Student: The target is a bacterial TfoX/Sxy family protein: MPERNAFVDHCLALLAPLGPVAPRAMFGGWGFFLDGNMFGLIAYGQLYLKADQASIETFAAAGSEPFVYEGKGKPVTMSYWRAPEDAMEAPDALLPWAELAVAAARRGAAKKNKTKKPARQRKTPRLS

The starting design is an 83-residue helical minibinder: SKEKERREAIQDLNMFMTKIFGDLPSNKEIDEFVASVKKAYPDFIKEAIKIVEEQLIEAADIMSPDVRAKFLHLKEQLEKQLQ

A model of the two together, with the target as the first chain:
């Protein structure tokens, strides 16, 4: 099981302006959730943030790249892009990038949930 | 060493499970990953199945139905490597 470490705490501190970000130990690493949507992950001591078609060019223009894991098989790529290094210097520097990530995660969740309505614990407000 | 090889195999699997959770790869991508594990780590297949089974239980509360279906497909393809 992965152990929570100083970098997880550092990322949480930087992400605090978003609201109640929840870290989750998973698959030998850490995911960051807001309102039940994973918008970030930690790999190899780096914070990666969810991107999609609306935000990929913004990350690329800042010199970031998508996460690629090179094991013995085919490289594994994900739609999570490294937070730019200067963004990691302060919460206000990270916030615009983190907001892009939360928006991308929400768009992904909305696509997945179009025909599915959770019937359990609490209801998500319906949008007209 | 065998232990180093095992740790590398676990890391490969963990990264791919993260990809399933984040990106919902196609079944073809999953099949290709399983083939690569079999080729690179043939002695790891039984342990890989156990790890995936544990995650289906331990991460169930954060798995959407689509993510769960991909984890089940991964498990099924790994099981086929034992036939």
């Amino acid at each position: 099981m992965p152990e929570r470490n100083a970098f997880v705490d550092h990322c949480l501190a930087l992400l605090a302006p978003l609201g109640p970000v929840a870290p989750r130990a998973m698959f030998g690493g850490w995911g960051f959730f807001l309102d039940g949507n994973m918008f970030g992950l930690i790999a190899y001591g780096q914070l990666y943030l969810k991107a999609d078609q609306a935000s990929i060019e913004t990350f690329a223009a800042a010199g970031s790249e998508p996460f690629v894991y090179e094991g013995k098989g085919k490289p594994v790529t994900m739609s999570y892009w490294r937070a730019p290094e200067d963004a990691m210097e302060a919460p206000d520097a990270l916030l615009p990038w983190a907001e892009l990530a939360v928006a991308a995660a929400r768009r992904g969740a909305a696509k997945k949930n179009k025909t599915k309505k959770p019937a359990r614990q609490r209801k998500t407000p319906r949008l007209s | 060493s065998k232990e180093k090889e095992r740790r590398e195999a676990i890391q490969d699997l963990n990264m791919f499970m993260t990809k399933i959770f984040g990106d919902l790869p196609s079944n073809k991508e999953i099949d290709e990953f399983v083939a690569s594990v079999k080729k690179a780590y043939p002695d790891f297949i039984k342990e890989a199945i156990k790890i995936v089974e544990e995650q289906l239980i331990e991460a169930a509360d954060i798995m959407s139905p689509d993510v769960r279906a991909k984890f089940l497909h991964l498990k099924e393809q790994l099981e086929k490597q034992l036939q």

How does it sit on the target?

Tutor: The structures and outcomes here are all computed, with nothing measured at the bench. The binder's first helix supplies most of the interface. Its N14, M17 and F21 gather around target F27, joined by Q55 from helix 3 and F71 from helix 4. Binder Q11, D12 and M15 meet target Y69, while K19 lies against target V76 and M78. Salt bridges link binder E8, D23, E32 and D61 to target K72, K50, K74 and R24, respectively. Each variant is compared with the parent, the best design so far.

Student: What happens with the binder mutations T18S, K19R and I62V?

Tutor: Predicted binding is far weaker. In the parent, T18 and K19 rest on target M78, K19 hydrogen-bonds to the backbone of target T77, and I62 touches target R24 and M26. Trimming positions 18 and 62 may cost packing, but the variant cannot be placed reliably enough to tell.

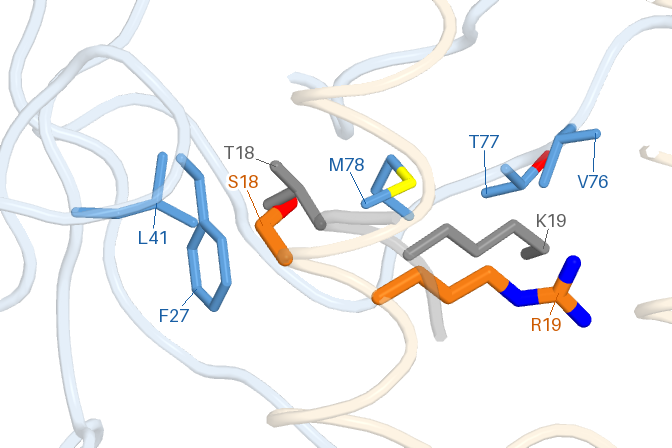
K19R and T18S, with old side chains gray and new ones orange, near target F27, V76, T77 and M78 in blue. Each close-up shows one of several predicted models, with close polar atoms joined by dashes; the discussion ignores those that don't recur across predictions.

Student: And D12E, M17Y and Q55M?

Tutor: That variant ranks far worse. E12 trades a hydrogen bond to target Y69 for bonds to the backbone of target G71 and K72. Y17 stays on target F27, while M55 shifts to target M26. Binder K19 also loses target M78, and D23 its bond to target S79's backbone, so the first helix may sit less well.

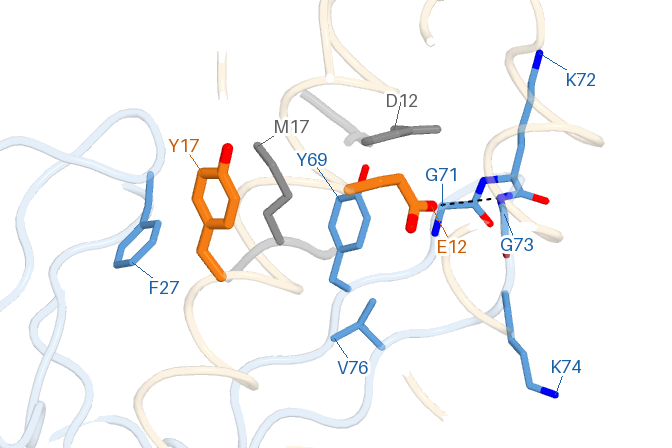
D12E and M17Y with target F27, Y69, G71 and K72.

Student: What about D61W alone?

Tutor: The modelled interface deteriorates sharply. Aspartate on helix 3 forms a salt bridge with target R24, whereas tryptophan only lies against it. A large ring is apparently a poor substitute for the complementary charge.

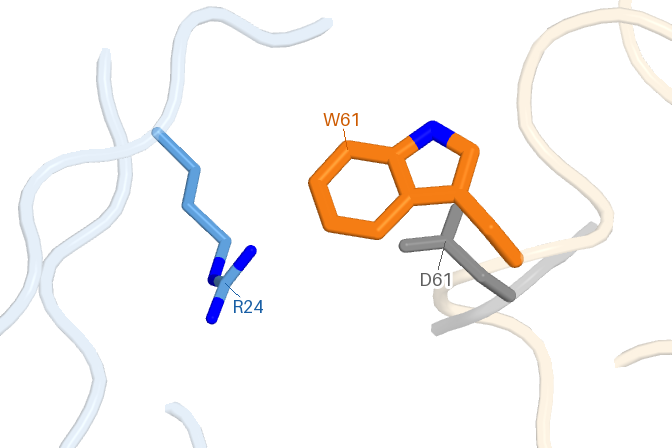
D61W beside target R24.

Student: How do D12E, K19L and F71I fare?

Tutor: They are predicted to impair binding. E12 again gives up the hydrogen bond to target Y69, and I71 falls away from target F27. L19 still touches target V76 and M78, but the bond to target T77 goes, as leucine has no amine to donate one. Any of these losses could matter.

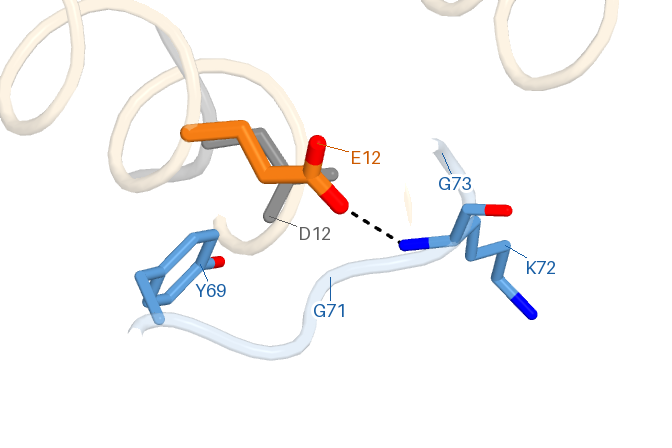
D12E near target Y69, G71 and K72.

Student: What do D66N and F71L do?

Tutor: Predicted binding is about the same, so the parent stays. On helix 4, N66 gains a hydrogen bond to the backbone of target K112, while L71 loses the contact with target F27. These changes may cancel, or both may be minor.

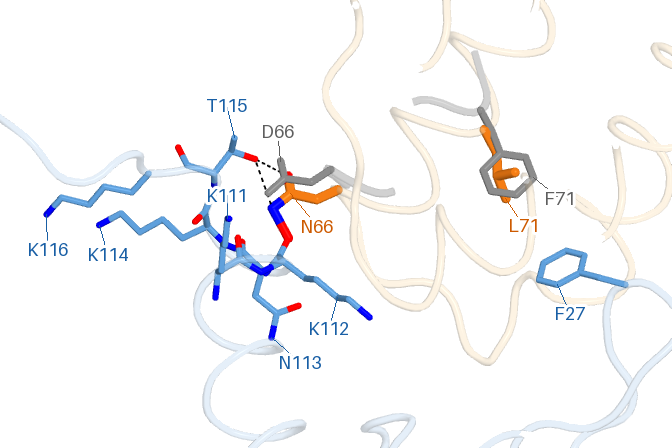
D66N and F71L with target F27 and K112.

Student: And F16H with Y41L?

Tutor: This is expected to be a much weaker binder. H16 still meets target V76, though with a more polar ring. In a binder loop, L41 loses tyrosine's contact with target K72, and binder K19 separates from target M78. Either aromatic residue could be the important one.

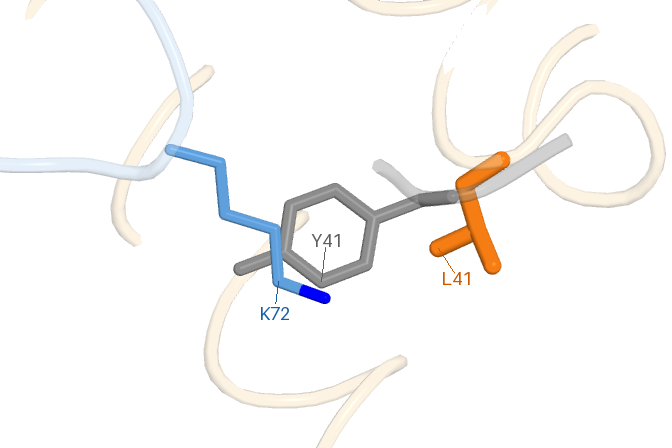
Y41L beside target K72.

Student: What about Q11E and A59L?

Tutor: The modelled interface improves, and this variant becomes the parent. E11 stays against target Y69 and adds a hydrogen bond to target Y44. Where A59 only grazes target R24, leucine reaches target F27. A carboxylate suits a tyrosine hydroxyl and leucine suits an aromatic face, so both may contribute.

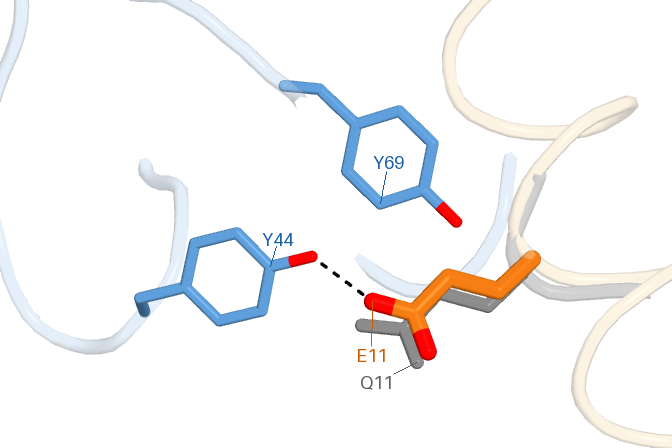
Q11E with target Y44 and Y69.

Student: On that parent, what do N14W and D66E do?

Tutor: They rank far worse. W14 retains target F27 and adds target G28, while E66 loses only a glancing touch on target K112. The contacts do not explain so large a drop.

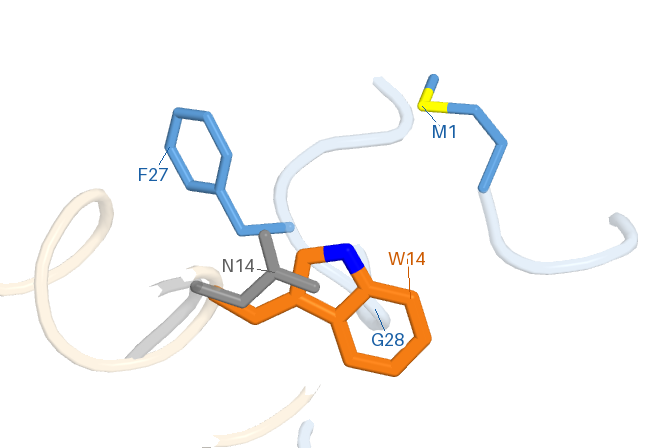
N14W near target F27 and G28.

Student: How about M17V with D23S?

Tutor: The pair is predicted to impair binding severely, and no trustworthy placement emerges. In the parent, M17 touches target F27, and loop residue D23 pairs with target K50 and hydrogen-bonds to target S79. Serine lacks the charge, and valine is shorter and less suited to a helix than methionine, so either could be responsible.

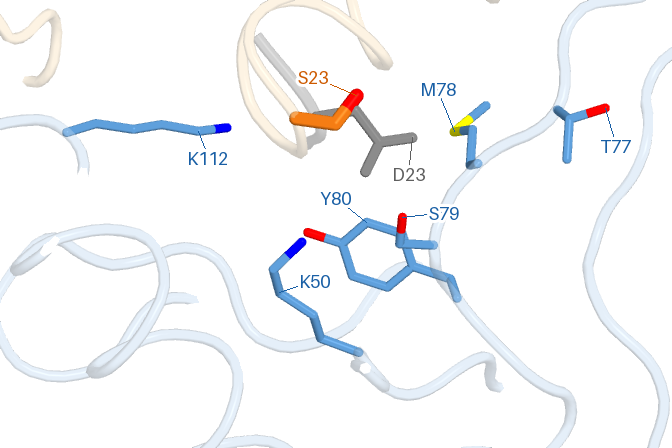
D23S with target K50, M78 and S79.

Student: And F21M by itself?

Tutor: Predicted binding is stronger, and the mutation is carried forward. Near the end of helix 1, M21 keeps target M26 and F27 but gives up target F33 and M38. Meanwhile, the backbone of binder G22 gains a hydrogen bond to target Y80, and L59 reaches target M26. The flexible side chain may let its neighbours settle closer in this parent.

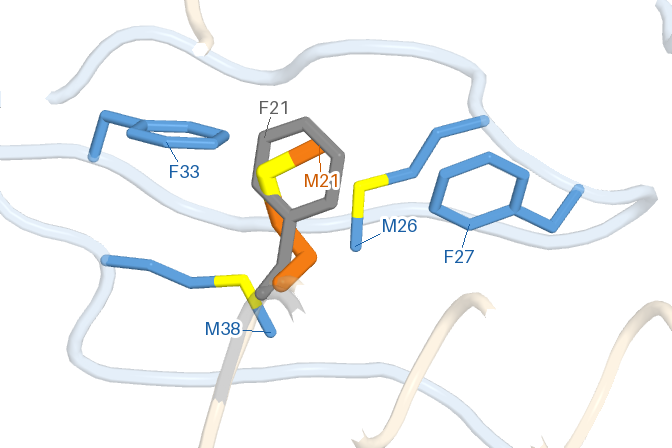
F21M among target M26, F27, F33 and M38.

Student: What follows from T18V and Q55I?

Tutor: The variant ranks worse. V18 keeps target M78 and adds target F27, which I55 also touches. However, the newly gained contacts of binder G22 and L59 both disappear. Perhaps these stiff, branched side chains fit awkwardly around the target's ring.

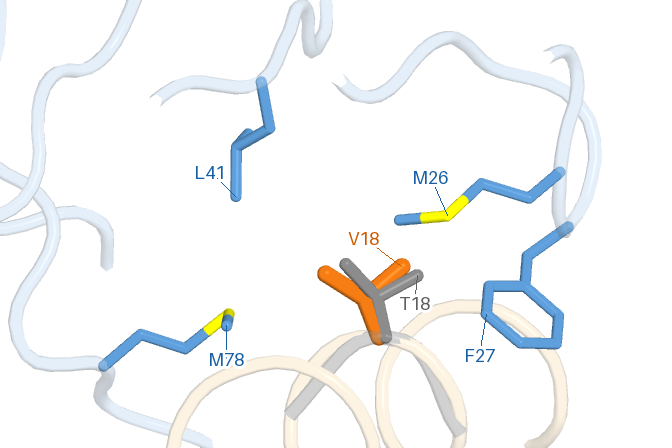
T18V near target M26, F27 and M78.

Student: And Q55S with D66E?

Tutor: The ranking hardly moves, and the parent is kept. Serine only brushes target F27, where glutamine rests against it, and position 66 remains marginal beside target K112. This suggests that the glutamine contributes little.

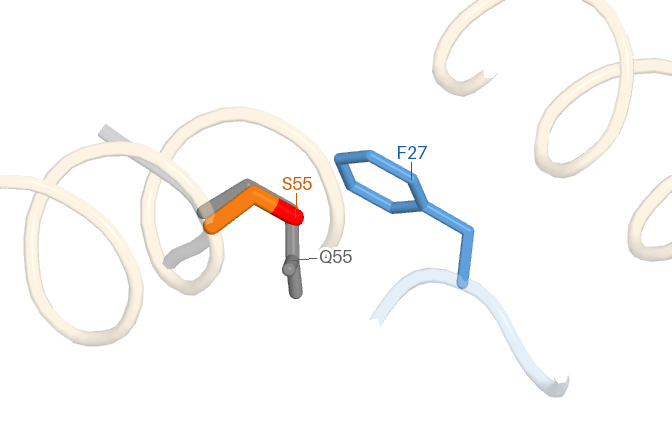
Q55S beside target F27.

Student: What does D23H do?

Tutor: Predicted binding is much weaker. Histidine keeps the bond to target S79's backbone and adds contact with target Y80, but the salt bridge to target K50 is gone, as is binder G22's bond to target Y80. As a lone mutation, it points to a need for a small, negatively charged side chain here.

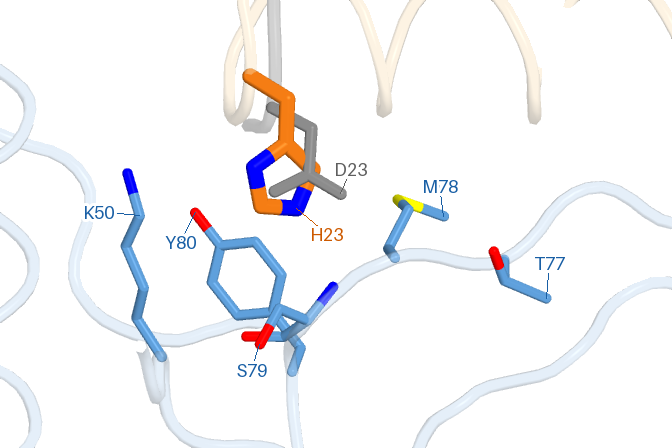
D23H with target K50, S79 and Y80.

Student: How do T18M, L24G and Q55A fare?

Tutor: They are predicted to improve binding, and all three enter the parent. Threonine 18 touches only target M78, whereas methionine also extends to target M26, F27 and G29. G24 gives up target K112, and A55 still meets target F27. Filling that hydrophobic patch is a plausible reason, although no variant isolates T18M.

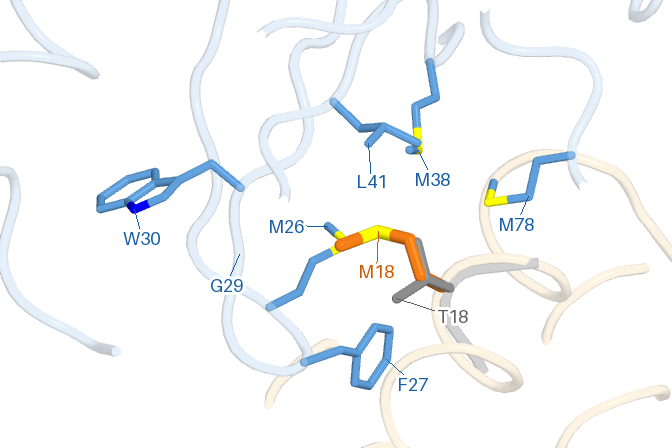
T18M among target M26, F27, G29 and M78.

Student: What about E11R?

Tutor: Predicted binding is essentially unchanged, and E11 stays. Arginine loses the hydrogen bond to target Y44 and only skims target Y69. That bond seems dispensable in this parent, which cautions against crediting Q11E for the earlier gain.

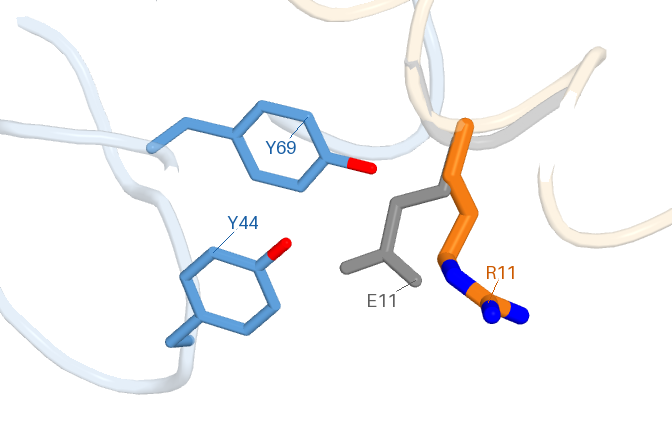
E11R near target Y44 and Y69.

Student: And the reversal, M21F?

Tutor: It ranks about level with the parent, which keeps M21. Both side chains now touch target M26, F27 and M38. Phenylalanine adds target F33, and binder M18 gains target M38. Methionine's earlier advantage therefore seems to depend on its surroundings, possibly on position 18, a helical turn away.

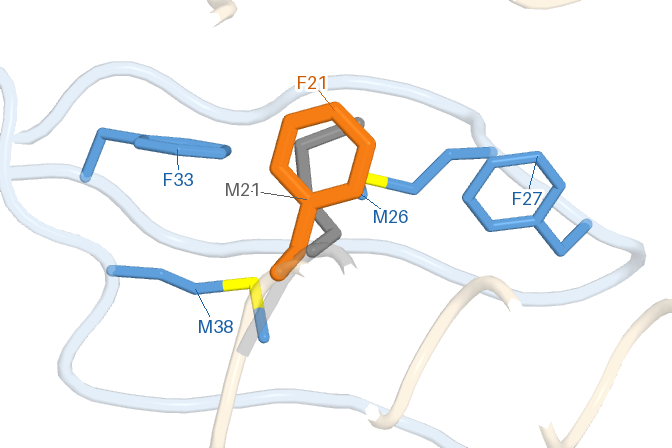
M21F among target M26, F27, F33 and M38.

Student: What happens with K19L, A40D and I62W?

Tutor: The modelled interface deteriorates greatly. L19 spreads onto target F67 and Y69 but loses the bond to target T77. D40 stays against target K72, and W62 adds target A22. Binder E11 also leaves target Y44 and Y69, although E11R suggests that is tolerable. The missing lysine or the bulky tryptophan may matter more.

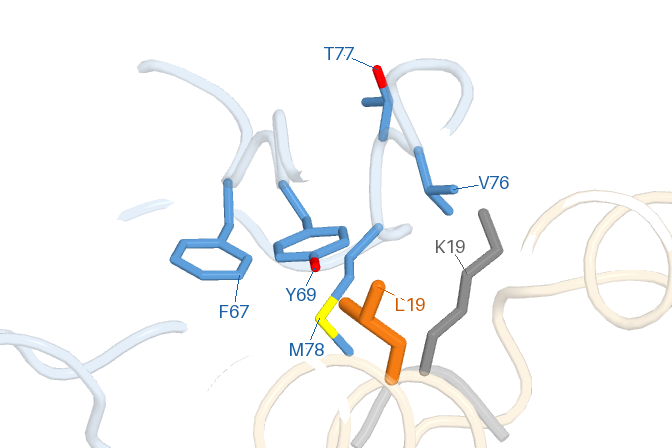
K19L with target F67, Y69, V76, T77 and M78.

Student: And E8M, M17W and E32L?

Tutor: That variant is expected to be a far weaker binder. M8 settles against target K72, but L32 on helix 2 cannot keep the salt bridge to target K74. W17 remains on target F27 while binder M18 loses it, so crowding is a possible cause alongside the lost charge.

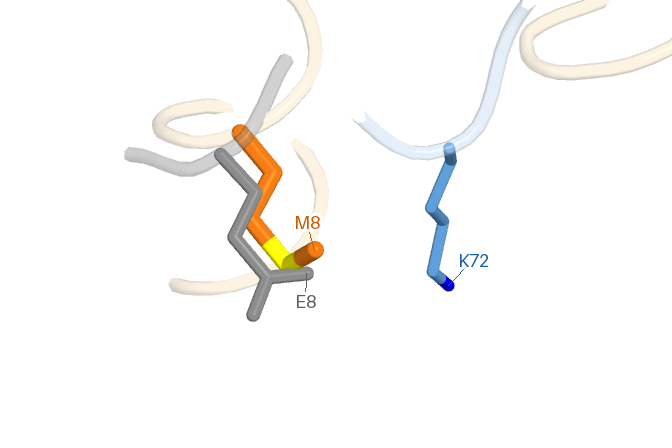
E8M beside target K72.

Student: What about E8K with E32Q?

Tutor: Predicted binding is much the same, so neither is adopted. K8 turns a faint contact into hydrogen bonds with target Y69 and the backbone of target E70, while Q32 loses target K74. That salt bridge appears either dispensable or offset by the new bonds.

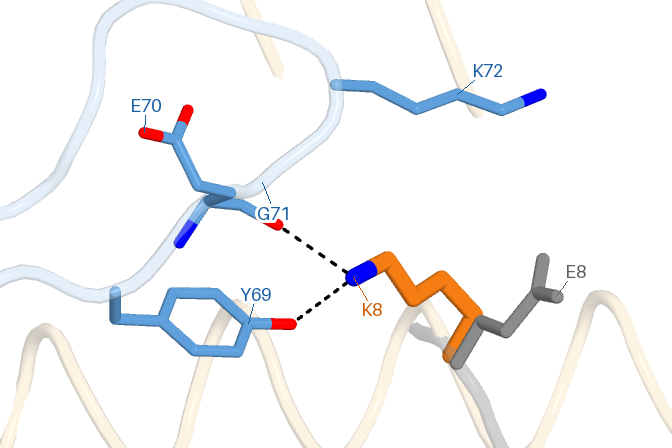
E8K near target Y69, E70 and K72.

Student: Which design comes out best overall?

Tutor: The one carrying Q11E, T18M, F21M, L24G, Q55A and A59L. It ranks far better than the start, and its interface is predicted with confidence. Its sequence is: SKEKERREAIEDLNMFMMKIMGDGPSNKEIDEFVASVKKAYPDFIKEAIKIVEEALIELADIMSPDVRAKFLHLKEQLEKQLQ

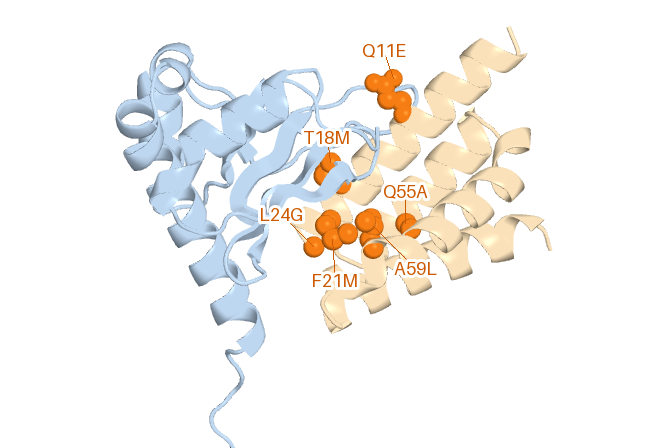
The final complex, with the target pale blue, the binder pale orange and the side chains that differ from the start as orange spheres.

Student: So what does this target want from a binder?

Tutor: The predictions favor hydrophobic, adaptable side chains around target M26, F27 and M78. The best design supplies methionines at 17, 18 and 21, leucine at 59 and a small residue at 55, with phenylalanine about equally acceptable at 21. Along the same first helix, D12 and M15 meet target Y69, and F16 covers target V76.

Around that patch, they favor aspartates at binder positions 23 and 61, facing target K50 and R24, each supported by a single mutation. Binder K19, bonded to target T77's backbone, also looks worth keeping, though it changes only alongside other residues. Positions 8, 11, 32 and 66 tolerate some polar alternatives.

The predictions argue against removing either aspartate or adding large rings merely to gain contact. Every variant with tryptophan at binder position 14, 17, 61 or 62 ranks far worse, although only D61W isolates that effect.